# Reshaping a minibinder against a DinB superfamily protein

The binder covered a surface of aromatic side chains, histidines and loops on its target, a DinB superfamily protein from Actinomycetota. All structures and binding effects described here were computed, and none has been checked by experiment.

Target sequence: MTAQLSVMTADTLLLSLAAQQRRIVGILDGLSDDALRRPVLPSGWSCVGMVSHLTVGTRFWFVEVMTGVRTGPAVEDDFHVPASVPAASILDTYRQEGTEAIAAVRELPLDSPPAWWPEGMFGDWRMDNFLEVLQHVLVETACHAGHLDAARELIDGRTWDWEHGRLADPR

Starting binder, 85 residues: MSAEEFKGLLRFLLVIAGGSLSPEERRRLREYVERLEEGEPVTEEAIRFVMRIVERLMPIFGDWLIDALERHFPEFAEEFRRSRR

Predicted complex (target, then binder):
């Protein structure tokens, strides 16, 4: 039961993550560079900043922590997107890296320990296995997809069509 | 409380609280981490801000959160207990 459930749970969780990644890109479809950069809530984040944050987090947790492949210096302000970088390129990178990150971890058993851990970064706290890492990435992604849903609706009234998994037709 | 312990706590909350933090809360926690990395001291304002976050997260995470704080961030946990009487 436990071994069978762990294998089934991993596949289902990764399918759910892929759906959330598709939702994040899809809910932002058709927005201009200016719209993607302009905060619509008092808390001050932009849609493109949120996507940049999710890209950095997915790379860190799946690629660096779970597979041990280091991808460069730590990113200190992952919501910051320089004006010189097109917002569309951030969305493209998120889509591409999200797909590659899932592929990199899809064969890992849920009880796999991190291949690498950032010792000292969180004091002596750490995640022990892929299940904990995957749950964090999935929850983070789904939560921020919900934030982006709300931001999209504030910008132009469009919403996500949950039944068909796409941006709803204009009302 | 030591700067190293407080930085670890801030990063811990950024990770484990996940979607339970607002974007503003995440932004401010990151600002505190940055200031501490630049050598600024831990301030009462920062400690109180984190205490408010922990208080709000308690109903969501329950005893697990307090146990984790006591195990991994004991100086903060002591101050948090003192503030709650």
């Amino acid at each position: 039961m436990t071994a069978q459930l762990s294998v089934m749970t991993a596949d289902t969780l990764l399918l759910s993550l892929a759906a959330q990644q598709r939702r994040i890109v899809g809910i932002l479809d058709g927005l201009s560079d200016d719209a993607l950069r302009r905060p619509v809530l008092p808390s001050g984040w932009s849609c493109v900043g949120m996507v940049s944050h999710l890209t950095v987090g997915t790379r860190f947790w799946f690629v660096e922590v779970m597979t041990g492949v280091r991808t460069g210096p730590a990113v200190e302000d992952d919501f910051h997107v320089p004006a010189s970088v097109p917002a569309a390129s951030i969305l493209d990178t998120y889509r591409q890296e999200g797909t590659e990150a899932i592929a990199a971890v899809r064969e890992l058993p849920l009880d796999s320990p991190p291949a690498w851990w950032p010792e000292g970064m969180f004091g002596d706290w750490r995640m022990d296995n892929f299940l904990e890492v995957l749950q964090h990435v999935l929850v983070e992604t789904a939560c921020h997809a919900g934030h982006l849903d709300a931001a999209r609706e504030l910008i132009d009234g469009r919403t996500w069509d949950w039944e068909h998994g796409r941006l709803a037709d204009p009302r | 409380m030591s700067a190293e312990e407080f930085k670890g706590l801030l990063r811990f909350l950024l990770v484990i609280a996940g979607g339970s933090l607002s974007p503003e809360e995440r932004r401010r926690l990151r600002e505190y981490v940055e200031r501490l990395e630049e050598g600024e001291p831990v301030t009462e304002e920062a400690i109180r801000f984190v205490m408010r976050i922990v208080e709000r997260l308690m109903p969501i995470f329950g005893d697990w959160l307090i146990d984790a704080l006591e195990r991994h961030f004991p100086e903060f946990a002591e101050e948090f207990r003192r503030s709650r009487r």

Each round applied one or more swaps to the incumbent, the best design so far, and compared the two.

## Helix 2 and the neighboring turn

The binder's R30, in helix 2, rested against target F79. R30->K yielded a binder predicted to match the incumbent, which stayed. The lysine only grazed target E76 and D78, suggesting that the F79 contact was dispensable.

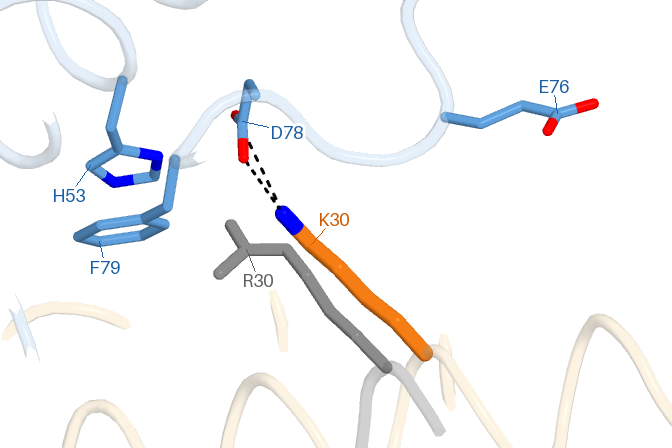
R30->K near target H53, E76, D78 and F79, with the old side chain gray, the new one orange and target residues blue. Throughout, dashed lines are the polar contacts of just the one model drawn; the discussion ignores those that don't recur across predictions.

P23->N replaced a helix 2 proline that skimmed target S43 and H147. Predicted binding rose sharply, making this the incumbent. N23 formed a backbone-to-backbone hydrogen bond with S43, and both touched G44 and bonded to its backbone. Proline lacks a backbone NH, so replacing it probably let the helix pair with this target loop.

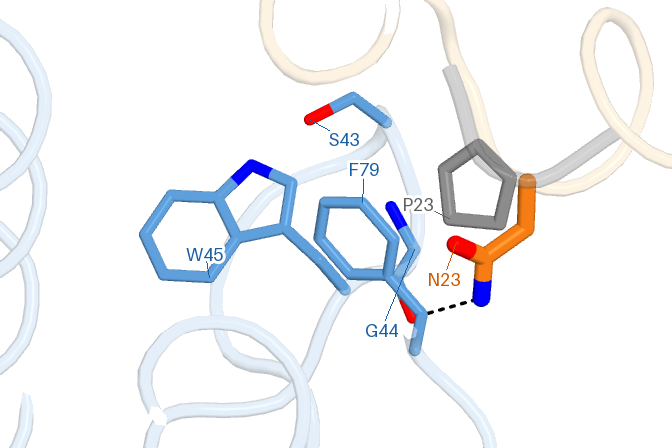
P23->N near target S43, G44, W45 and F79, with the old binder laid onto the new pose.

G19->A, S20->D and R30->F came together. G19 and S20, in helix 1, had brushed target H144, and G19 also H53 and F79, while R30 now formed a salt bridge with target D77. With these swaps, binding was presumably reduced. A19 and D20 found no stable partner, and F30 lay against target H53. Losing the salt bridge may have contributed.

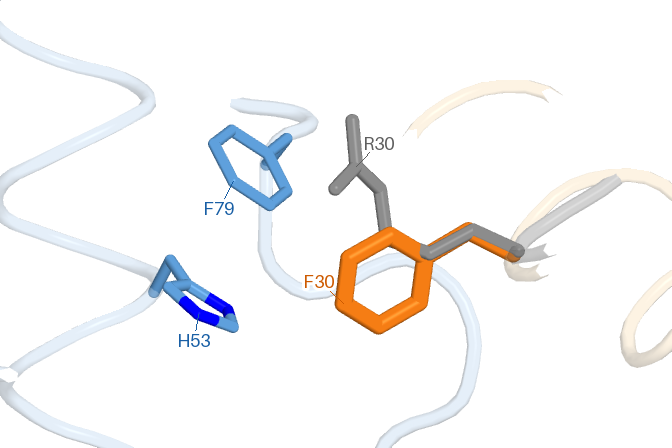
R30->F near target H53 and F79, with the old binder laid onto the new pose.

## The aromatic patch and its rim

R11->H and F12->R altered helix 1, where R11 bonded to the target's M121 backbone and touched M121 and F122, and F12 leaned on target W125. Predicted affinity fell far below the incumbent's, and no reliable binding pose emerged. A charge at 12 may have suited this greasy patch poorly, though H11 could share the blame.

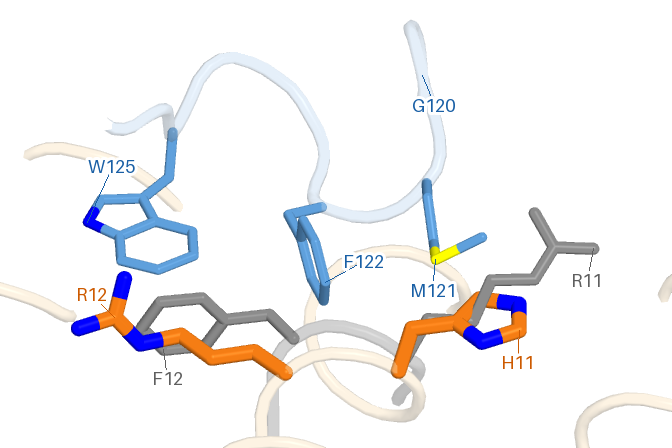
R11->H and F12->R near target G120, M121, F122 and W125.

The next round combined F12->K, S22->M and H72->L. F12 touched target W125, the binder's loop residue S22 touched target S43, and H72 in helix 4 bonded to target D124 while lying against it and W125. The result was a much looser predicted binder with no trustworthy pose. Position 12 had again gained a charge, but H72's hydrogen-bonding side chain was also gone.

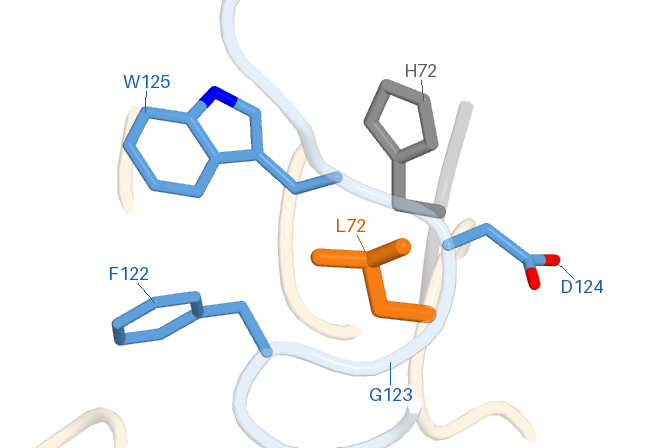
H72->L near target F122, G123, D124 and W125.

I16->M changed a helix 1 residue touching target W125, and R30->T changed the partner of target D77. Modeled binding went down. M16 still reached W125, but T30 had no lasting contact, so the missing salt bridge was a plausible, unproven cause.

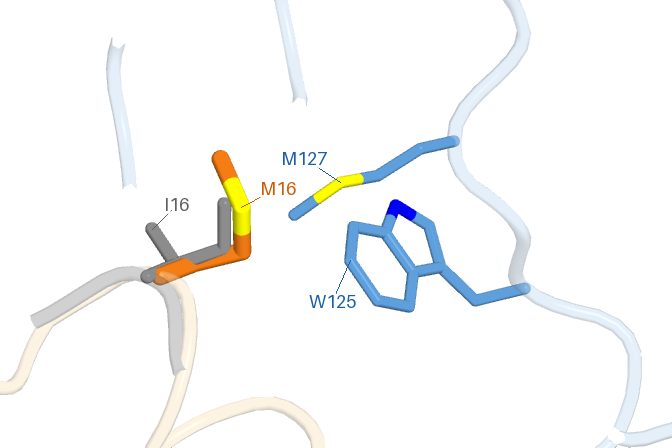
I16->M near target W125 and M127, with the old binder laid onto the new pose.

R11->N and F12->L addressed the pair facing target M121, F122 and W125. Binding was presumably enhanced, and the variant became the incumbent. N11 kept the bond to the M121 backbone, and L12 touched both F122 and W125. Binder I16 additionally reached target W61 and H136, and binder F73 reached W125. The smaller side chains may jointly have let the helix settle closer.

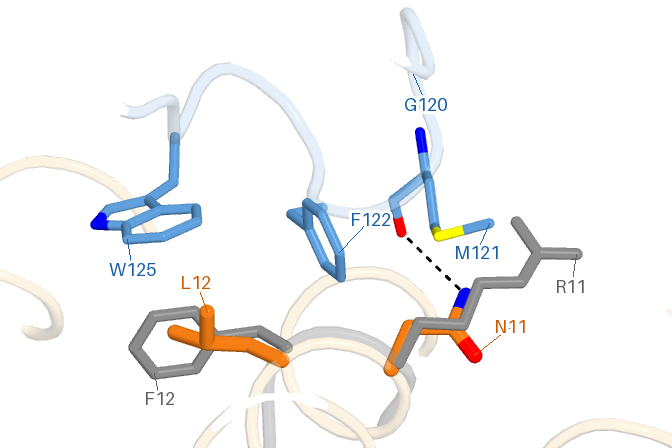
R11->N and F12->L near target G120, M121, F122 and W125.

V15->I, S22->T and R26->K changed residues that touched, respectively, target W61 and F122, target S43, and target F79. The computed affinity trailed the incumbent's by a wide margin, and the pose became uncertain. All three swaps were chemically conservative, and the contacts offered no explanation.

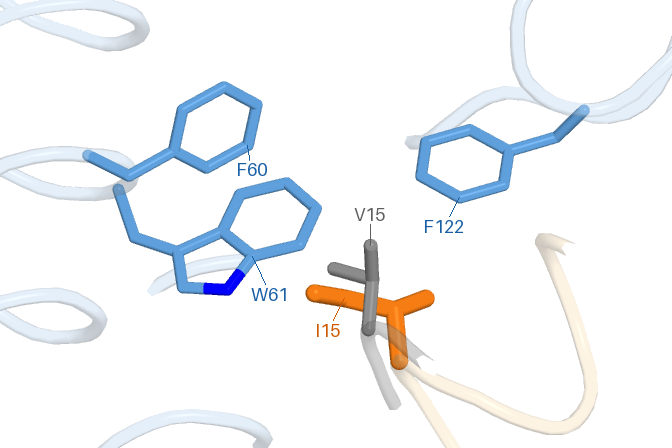
V15->I near target F60, W61 and F122.

N11->I replaced the side chain bonded to the target's M121 backbone. It yielded a looser predicted binder. Isoleucine still touched M121 and F122 but lost the hydrogen bond that both arginine and asparagine had made, which suggested that nonpolar contact alone was insufficient here.

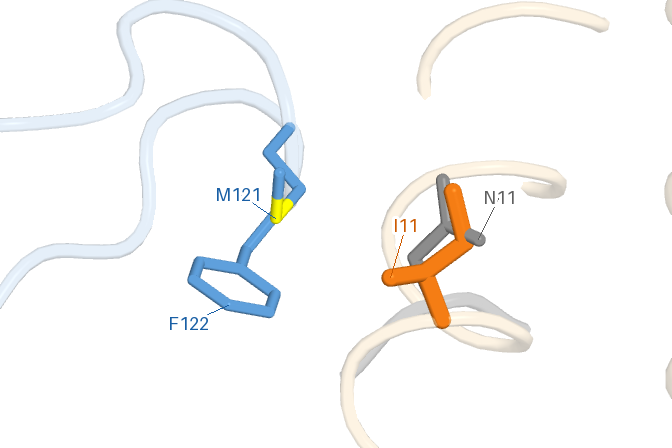
N11->I near target M121 and F122.

I16->D changed the residue nestled among target W61, W125 and H136. Predicted binding dropped steeply. D16 bonded to H136 but left both tryptophans and sat near the like charge of target E140, and binder H72 lost its bond to target D124. One new hydrogen bond probably could not pay for charge repulsion and lost hydrophobic contact.

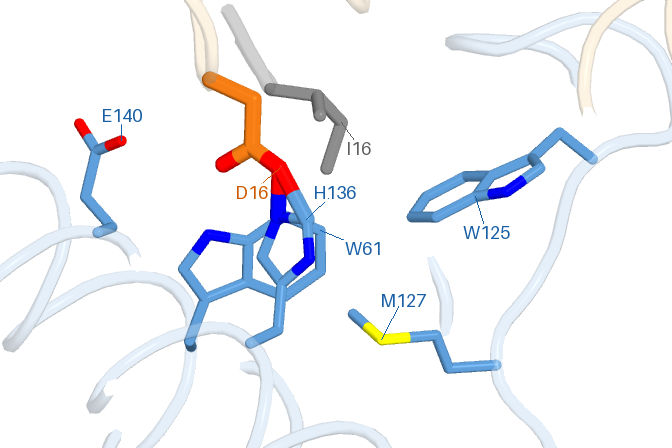
I16->D near target W61, W125, M127, H136 and E140.

## The target's loops

N23->E changed the residue bonded to target S43 and G44. Binding was presumably maintained, and the incumbent stood. E23 lost the bond to G44 but still touched it and kept the backbone pairing with S43. That pairing, rather than asparagine itself, therefore seemed the main benefit of removing proline.

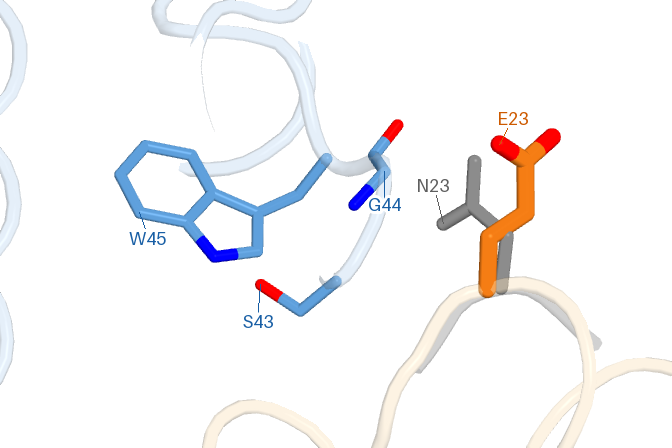
N23->E near target S43, G44 and W45.

R26->I, R30->A and F73->Q were tried together. R26 lay against target F79, R30 touched target E76 and paired with D77, and F73, in a binder loop, touched target F122 and W125. Predicted affinity fell far short of the incumbent's, with no dependable pose. Two positive charges and an aromatic ring had gone at once, and their effects could not be separated.

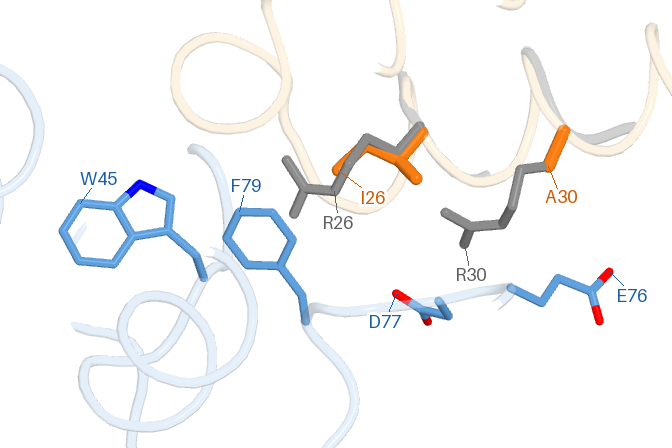
R30->A and R26->I near target W45, E76, D77 and F79, with the variant laid onto the earlier design's pose.

H72->Y and F73->W enlarged two rings by target W125, the first also bonded to target D124 and the second touching F122. They yielded a binder predicted to equal the incumbent, which was retained. Both new rings touched W125, but the D124 bond, the F122 contact and binder R30's contact with target E76 disappeared. Broader aromatic surfaces may have compensated.

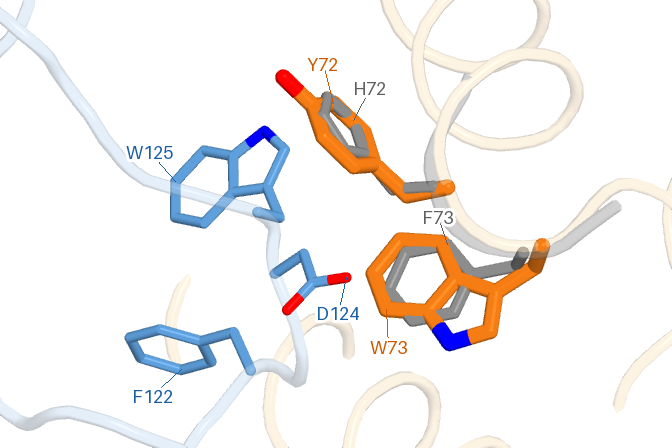
H72->Y and F73->W near target F122, D124 and W125.

R26->E and H72->N replaced the neighbor of target F79 and the partner of target D124 and W125. Modeled binding fell heavily, and no convincing pose was found. Glutamate may have been repelled by the acidic loop around target D77, or asparagine may have covered W125 poorly.

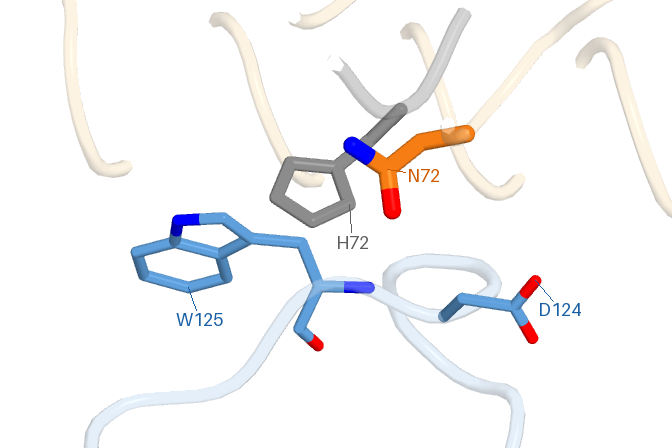
H72->N near target D124 and W125.

## Along helix 1 and beyond its end

G8->A, V15->Y and E34->R came next. In helix 1, G8 skimmed target M121 through G123, and V15 touched target W61 and F122. E34, in helix 2, had no regular partner. Binding was presumably enhanced, giving a new incumbent. A8 touched F122, Y15 spanned target F60, M121 and F122, and binder G19's backbone bonded to target H53, while R34 stayed unengaged. Fuller coverage of the aromatic patch was a likely reason, though no swap was tested alone.

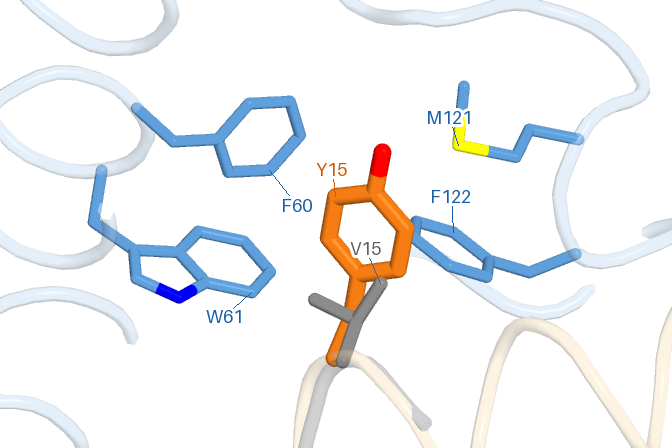
V15->Y near target F60, W61, M121 and F122.

S22->T changed the loop residue against target S43. Predicted affinity equaled that of the incumbent, which stayed. T22 kept the contact, hinting that V15->I or R26->K had caused the earlier drop when this swap accompanied them.

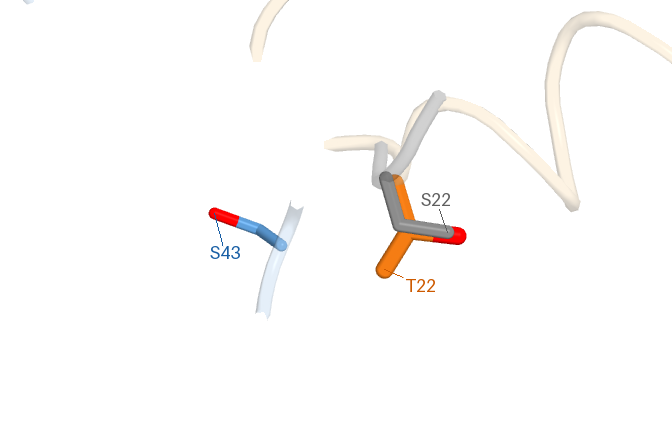
S22->T near target S43.

## What this target wants from a binder

The best design carried G8->A, R11->N, F12->L, V15->Y, P23->N and E34->R. It had a confidently modeled interface and was predicted to bind far better than the start.

Final binder: MSAEEFKALLNLLLYIAGGSLSNEERRRLREYVRRLEEGEPVTEEAIRFVMRIVERLMPIFGDWLIDALERHFPEFAEEFRRSRR

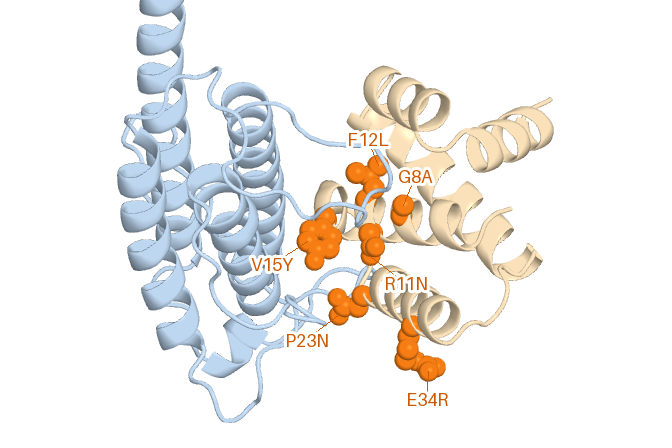
The final complex, with the target pale blue, the binder pale orange and side chains that differ from the start as orange spheres.

The predictions favored a largely hydrophobic helix 1 face against target F60, W61, F122 and W125, supplied by binder A8, L12, Y15 and I16. Binder W64 and rings at 72 and 73 added cover for W125. Around this core, they favored a side chain at 11 that could hydrogen-bond to the target's M121 backbone, and a non-proline residue at 23 to pair with target S43. Serine or threonine served at 22.

The clearest things to avoid were proline at 23, an acid at 16 and a purely nonpolar side chain at 11. On weaker evidence from combined swaps, the predictions also favored keeping charge away from 12 and retaining arginine at 26, beside target F79, and a positive residue at 30, near the target's acidic loop.